User: How can a binder grip a site where exposed strands mix hydrophobic side chains and backbone hydrogen-bonding groups, with charges of both signs nearby? The target is a DUF6883 domain-containing protein from Methylobacterium, and the binder is a 92-residue minibinder.

Target: MTDPDAWPSRFHVTPAKVTAYLLNPSHRDGAAKCRFLAAFGFTPGDPDALMEALLDHARRPNFRGFLPGYRAIKLYFEGPFAARAGVDPQVRTVWQVDDADPSRTARFITLKPLPRPRP

Starting binder: SQIKKLKKWIKANEKFAKAGKKGKIQKVSPKDAKAIIELLDESGGDDAEEEKALLERALKGASKKEAAKAVEIFKGMKKSAKKLLKFYKAAQ

Structure prediction before any mutation:
Amino acid sequence: MTDPDAWPSRFHVTPAKVTAYLLNPSHRDGAAKCRFLAAFGFTPGDPDALMEALLDHARRPNFRGFLPGYRAIKLYFEGPFAARAGVDPQVRTVWQVDDADPSRTARFITLKPLPRPRP
Amino acid sequence: SQIKKLKKWIKANEKFAKAGKKGKIQKVSPKDAKAIIELLDESGGDDAEEEKALLERALKGASKKEAAKAVEIFKGMKKSAKKLLKFYKAAQ
């Protein structure tokens, strides 16, 4: 379910979200995600690869819905994440469009690994 | 459903805001606090973790300033939730 007026005009990954959060093993909330992503071939030496995979994940087949944010709407996507190594893992990515942003840009917020399907 | 989840969250948020205006945030029920926390957990990210931490402090008897900040943040989130509720209802 999508509303054209609610759909972002563009998606953006702030480089700091990749370098200081997802690929930072010392980040309080991101360290486990950093270990997860390293297992699938994402390293601090090539942050652009992760940025491209995040943008690729935020596409309509993966779209699952909207969530409320502080003066904002969030979008979440679930589906396979294009790994650099191994089998693509299932993840959720969350993106935010601030109400006051006239460009209607969805900026990347977080990635969450999803549980593996049961046998 | 998304509609049911949003209605539950909006109701909990309204009780939280009322309690905050009366200086009684620590008396918000565990059920209402859980509903707010569950949505923040689904959102994730640094913002959601900060909002969750603020809620937890407010529930433990935070200062008037912290309680007012929590009310303002969740009031802004309630506004967004009502917008989404209207959208989901129209799409049915």

Model: It has to cover nonpolar surface while giving polar groups suitable partners. At the start, the binder's fourth helix does most of this, lying along the target from Phe66 to Ile73. All structures and outcomes here are computed predictions about the interface, not measurements.

User: Each step builds on the current lead, initially the starting binder. Do D46L and K83T together reduce its hold?

Model: Yes, the predicted hold is greatly reduced. Binder Asp46, in helix 3, originally sits near the like-charged target Asp29, while Lys83, in helix 4, forms a salt bridge with target Asp99. The variant cannot be placed reliably, so its contacts offer no explanation.

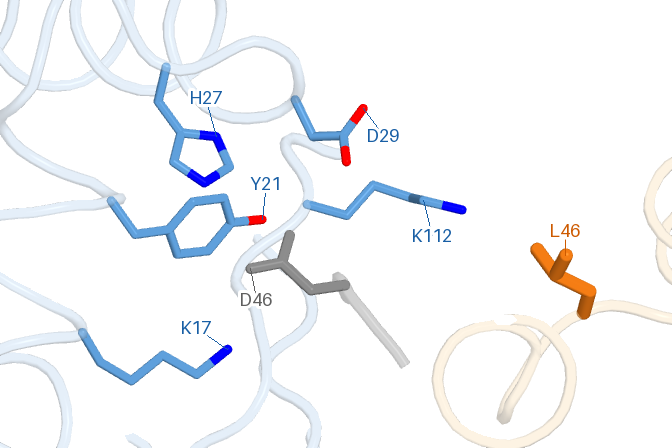
D46L overlaid on the earlier pose near target Tyr21, His27 and Asp29, with the old side chain gray, the new one orange and target residues blue. These views use one predicted model apiece and draw its polar contacts as dashes; the description keeps to bonds found in a majority of the models.

User: What is the expected effect of E72V with M77Q?

Model: They are expected to diminish binding. In helix 4, Val72 gives up glutamate's hydrogen bond to target Tyr70 and salt bridge to target Arg71. Gln77 keeps methionine's contacts, but binder Ile73 stops packing against Tyr70. The lost polar bonds may matter, though neither substitution is isolated.

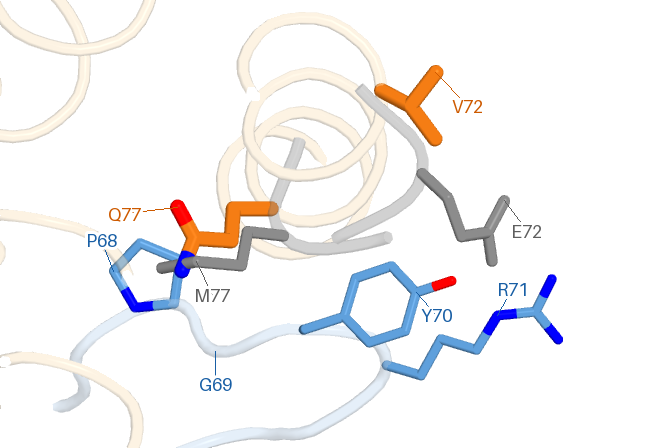
E72V and M77Q beside target Pro68, Gly69, Tyr70 and Arg71.

User: Rate Q2M with M77Y.

Model: Beneficial, the prediction says, and this becomes the current lead. Tyr77 covers target Gly69 and Tyr70 as methionine does, and also reaches Pro68, which binder Trp9 now meets too. In helix 1, Met2 loses glutamine's hydrogen bond to target Tyr76. Fuller coverage of the proline plausibly helps, but the credit belongs to the pair.

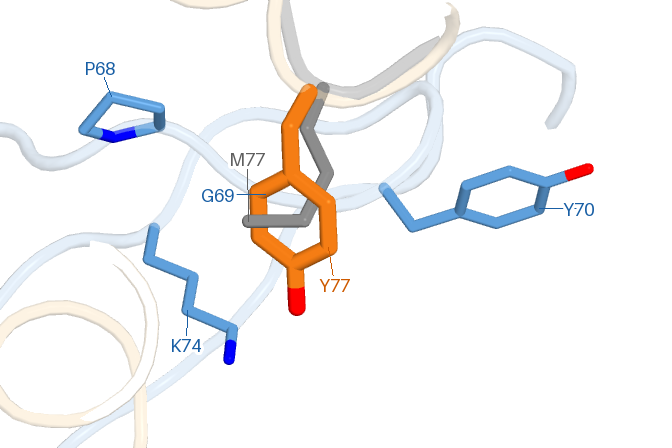
M77Y with target Pro68, Gly69, Tyr70 and Lys74.

User: Does G44T loosen the hold?

Model: Yes, the modelled hold is reduced. This binder loop glycine grazes target Lys74 and Thr110, and threonine only grazes Ile109 and Thr110, while binder Trp9 loses target Pro68. The loop may need glycine's small size or backbone freedom.

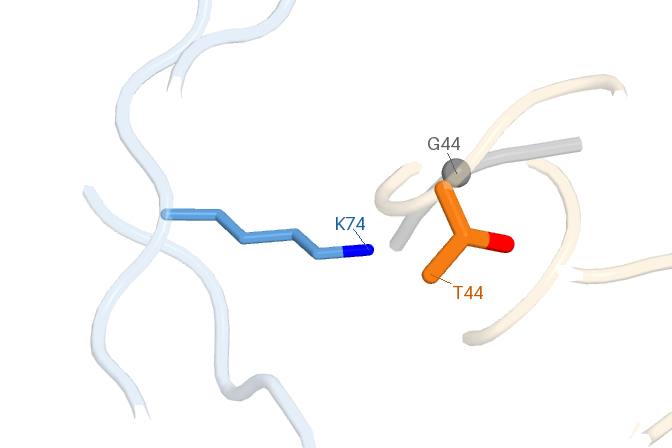
G44T near target Lys74.

User: What should I expect from W9D with D47R?

Model: Much weaker predicted binding. Trp9, in helix 1, rests against target Pro68, whereas Asp9 finds no lasting partner. Binder position 47, in helix 3, has none either way, so losing the aromatic ring is the likelier cause.

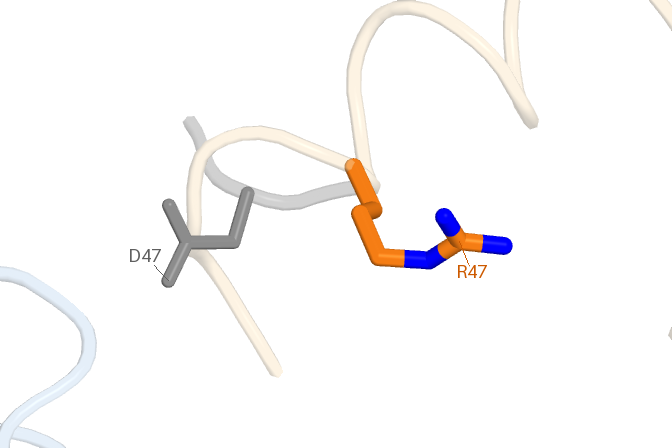
D47R with the old binder overlaid on the new pose and no target residue close enough to draw.

User: How does S43M rate?

Model: Harmful, by prediction. Ser43, in helix 2, hydrogen-bonds to the backbone of target Pro68 and, through its own backbone, to target Lys74. Methionine trades both bonds for packing against Pro68, a contact that binder Trp9 loses. A small polar residue seems to fit better.

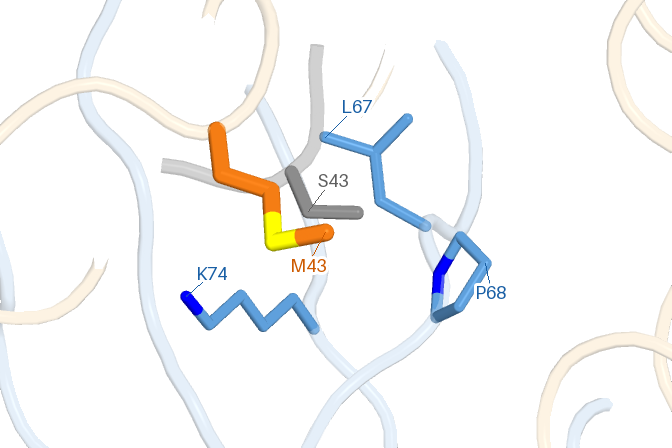
S43M among target Leu67, Pro68 and Lys74.

User: Do E42Q and I73A weaken the grip?

Model: No, the predicted grip is about the same, and the current lead stays. In helix 2, Gln42 turns a glancing contact with target Leu67 into packing and hydrogen-bonds to target Tyr76. Binder position 73, in helix 4, only brushes target Tyr70 either way. Losses elsewhere, including binder Glu72's salt bridge, may offset the gains.

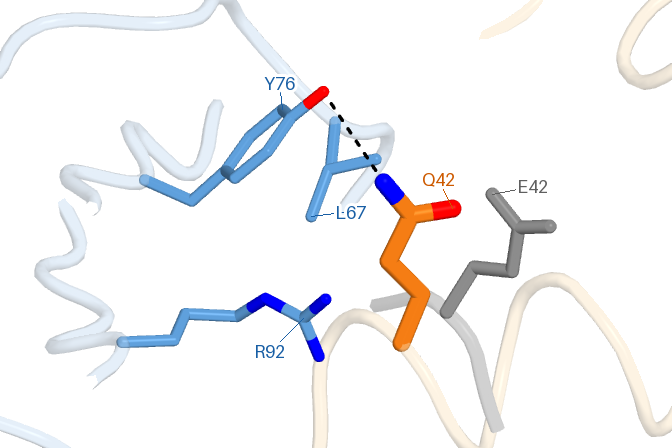
E42Q with target Leu67, Tyr76 and Arg92.

User: What is D46N expected to do?

Model: It is expected to enhance binding, and it joins the current lead. Binder Asp46 skims target Tyr21 and Asp29, whereas Asn46 hydrogen-bonds to target Gln96. A neutral amide of similar size probably suits the neighborhood of an acidic residue. The gain comes despite binder Lys83 losing its salt bridge.

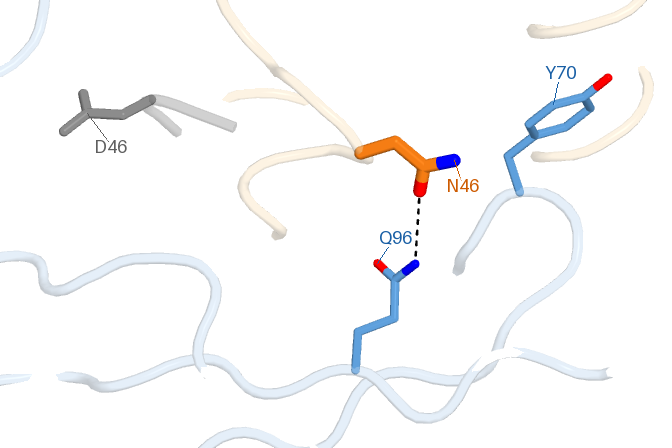
D46N near target Tyr70 and Gln96, with the old binder overlaid on the new pose.

User: Rate S43A with F87L.

Model: Harmful, most likely, on the computed evidence. Ala43 still lies against target Lys74 but lacks the backbone hydrogen bond to it. In helix 4, Leu87 keeps target Phe66 and exchanges Pro4 for Met1 and Asp3. Binder Met2 and Trp9 also lose target Leu67. This step alone cannot divide the blame.

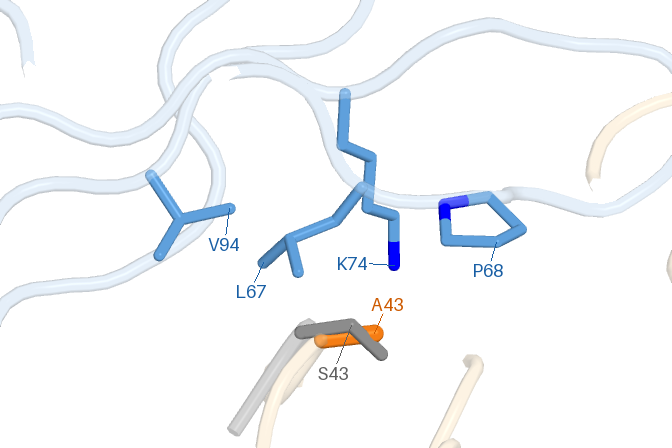
S43A with target Leu67, Pro68, Lys74 and Val94.

User: Does A67K with F87L reduce the hold?

Model: No, the modelled hold is essentially unaffected, and neither is kept. Binder position 67, in helix 4, makes no stable contact before or after. Leu87 lies against target Met1, Asp3, Ala6 and Phe66, apparently an adequate replacement for phenylalanine. That casts suspicion on S43A in the previous step.

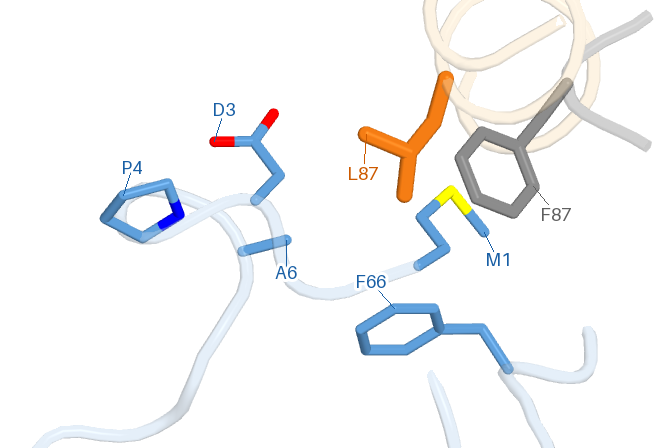
F87L with target Met1, Asp3, Pro4, Ala6 and Phe66.

User: What is the expected effect of S43A with K83R?

Model: Binding is expected to diminish. Arg83 meets target Ile73 and forms a salt bridge with target Asp99, where lysine hardly engages. Ala43, however, loses serine's packing and backbone hydrogen bond with target Lys74, which may outweigh that gain.

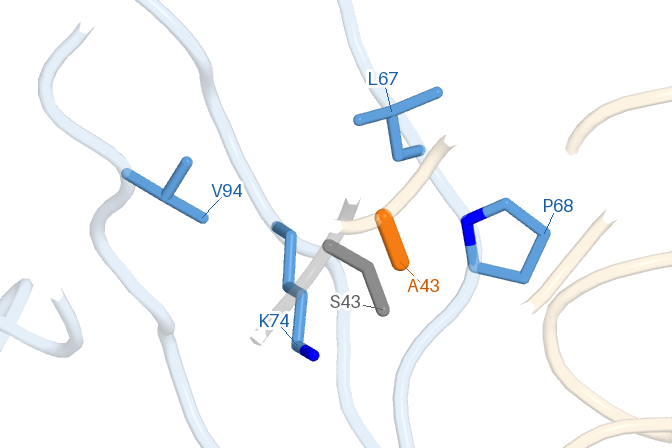
S43A beside target Leu67, Pro68, Lys74 and Val94.

User: Rate Y77M with F87Q.

Model: Very harmful, according to the prediction. Met77 no longer reaches target Pro68, and Gln87 gives up packing against target Pro4 and Phe66. The binder shifts, and its Trp9 leaves target Leu67 and Pro68. Thinning two nonpolar contacts together probably unsettles the interface.

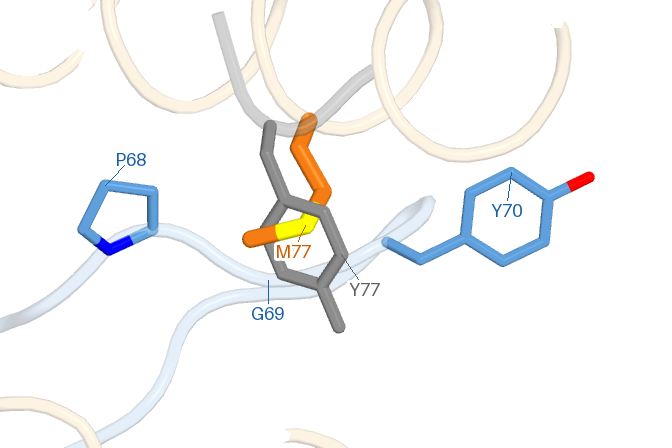
Y77M beside target Pro68, Gly69 and Tyr70.

User: Do S43M and Y88V loosen the grip?

Model: Yes, the predicted grip is far weaker, with no dependable bound arrangement to inspect. S43M is already unfavorable alone. Valine also lacks the hydroxyl that lets Tyr88, in helix 4, bond to the backbone of target Phe66, which may add to the damage.

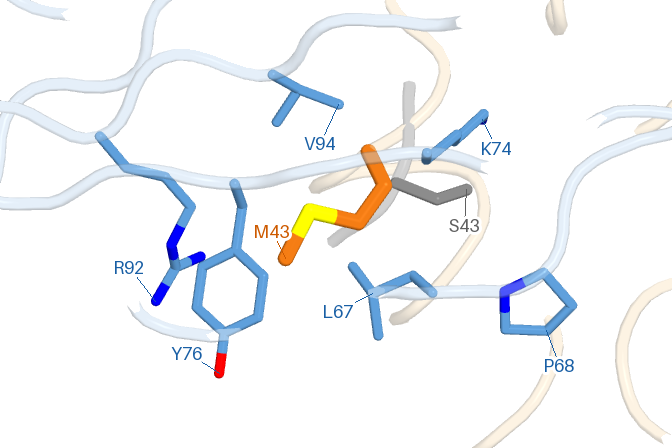
S43M amid target Leu67, Pro68, Lys74 and Tyr76.

User: What should E49K with I73V do to binding?

Model: They are expected to have little effect, so the current lead stays. In helix 3, Lys49 replaces a like-charge encounter with target Asp29 by a salt bridge, while the shorter Val73 loses most of its contact with target Tyr70. The two effects may cancel.

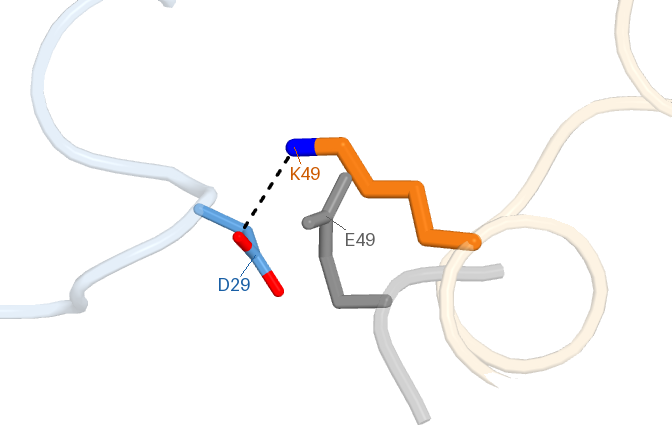
E49K beside target Asp29.

User: How do G44D and E72W rate?

Model: Strongly harmful in the prediction. Trp72 merely brushes target Tyr70, losing glutamate's hydrogen bond there and its salt bridge to target Arg71. Asp44 gains no firm contact, and the binder moves on the target. Either substitution could be responsible.

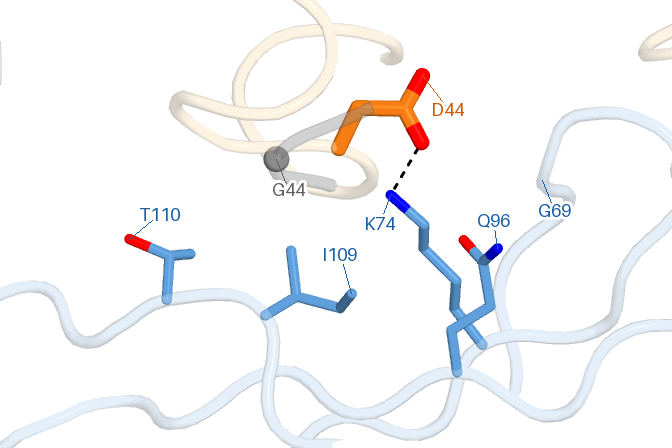
G44D near target Lys74, Gln96, Ile109 and Thr110.

User: Do G44I and N46K reduce the hold?

Model: Yes, the computed hold drops sharply. Lys46 hydrogen-bonds to target His27 instead of Gln96. Ile44 adds no real packing, and neighboring binder Gly45 loses its backbone bond to target Lys74. This again suggests that the loop needs glycine, though lysine may contribute.

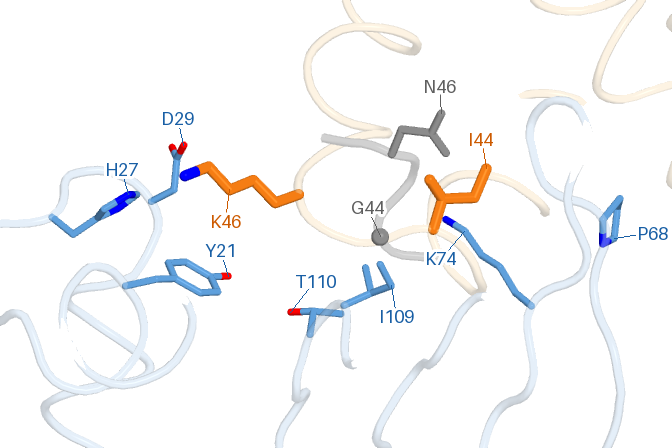
G44I and N46K with target His27, Asp29, Lys74 and Ile109.

User: What is the expected effect of N13F with F87L?

Model: They are expected to enhance binding, and both enter the current lead. Leu87 keeps target Phe66 and swaps Pro4 for Asp3 and Ala6. Binder Leu39 gains target Leu67, and binder Glu42 trades its salt bridge with target Arg92 for a backbone hydrogen bond. Position 13, in helix 1, has no persistent target contact with either side chain, so the contacts leave its role unexplained.

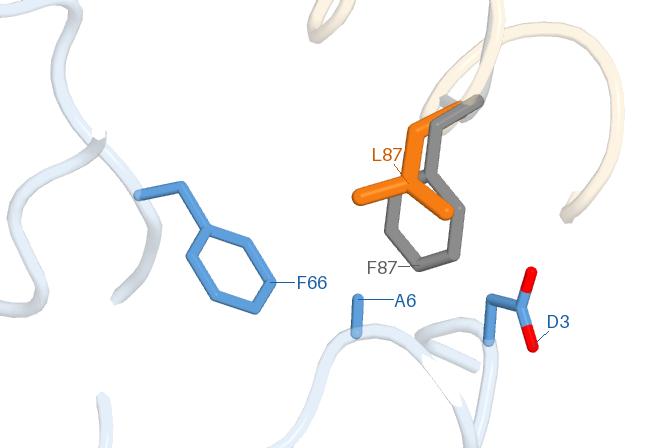
F87L with target Asp3, Ala6 and Phe66, with the old binder overlaid on the new pose.

User: Rate N46D with Y77Q.

Model: Harmful, the prediction indicates. Binder Asn46 by now only skims target His27 and Asp29, and aspartate puts a negative charge back beside the latter. Gln77 keeps target Gly69 and Tyr70 but misses Pro68. Both changes plausibly contribute.

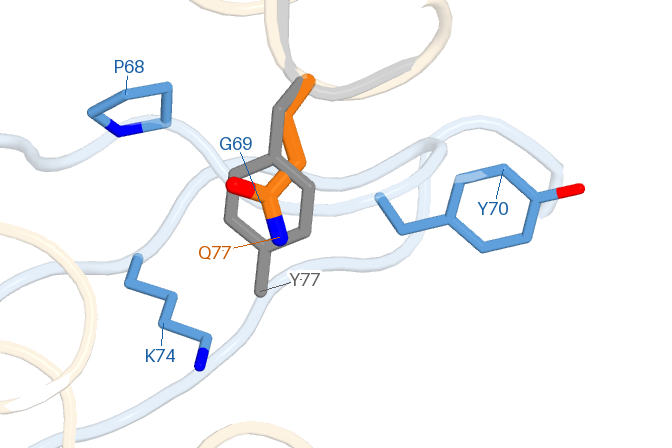
Y77Q with target Pro68, Gly69, Tyr70 and Lys74.

User: Which design comes out best overall?

Model: The one carrying Q2M, N13F, D46N, M77Y and F87L. It is predicted to bind far better than the start, with a confidently modelled interface.

Final binder: SMIKKLKKWIKAFEKFAKAGKKGKIQKVSPKDAKAIIELLDESGGNDAEEEKALLERALKGASKKEAAKAVEIFKGYKKSAKKLLKLYKAAQ

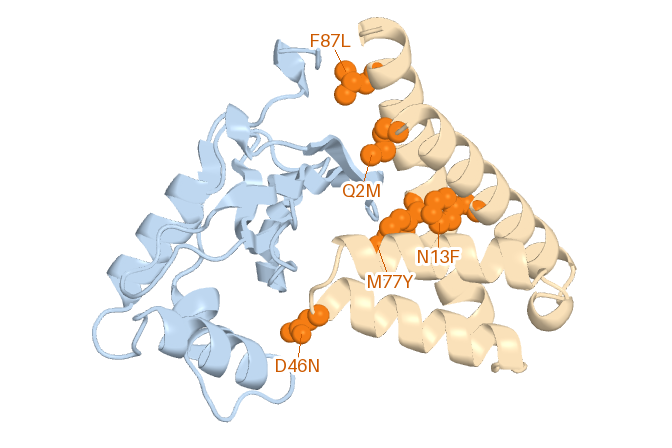
The final complex, with the target pale blue, the binder pale orange and side chains that differ from the start as orange spheres.

User: What does this target want from a binder?

Model: The predictions favor broad nonpolar coverage around target Pro68, supplied by binder Leu6, Trp9, Leu39, Tyr77, Ala81 and Leu84, with aromatic rings at 9 and 77. Binder position 87 suits leucine or phenylalanine against target Phe66.

They also favor keeping the polar anchors: binder Glu72 paired with target Tyr70 and Arg71, and the hydroxyls of binder Ser80 and Tyr88 bonded to the target's backbone. Support for all of these comes from paired substitutions or contacts alone.

Single substitutions give the clearest guidance, favoring small, polar serine at binder position 43, glycine at 44 and neutral asparagine at 46. The predictions argue against bulk at 43 or 44, a negative charge at 46 near target Asp29, and assuming that an added salt bridge will improve the whole interface.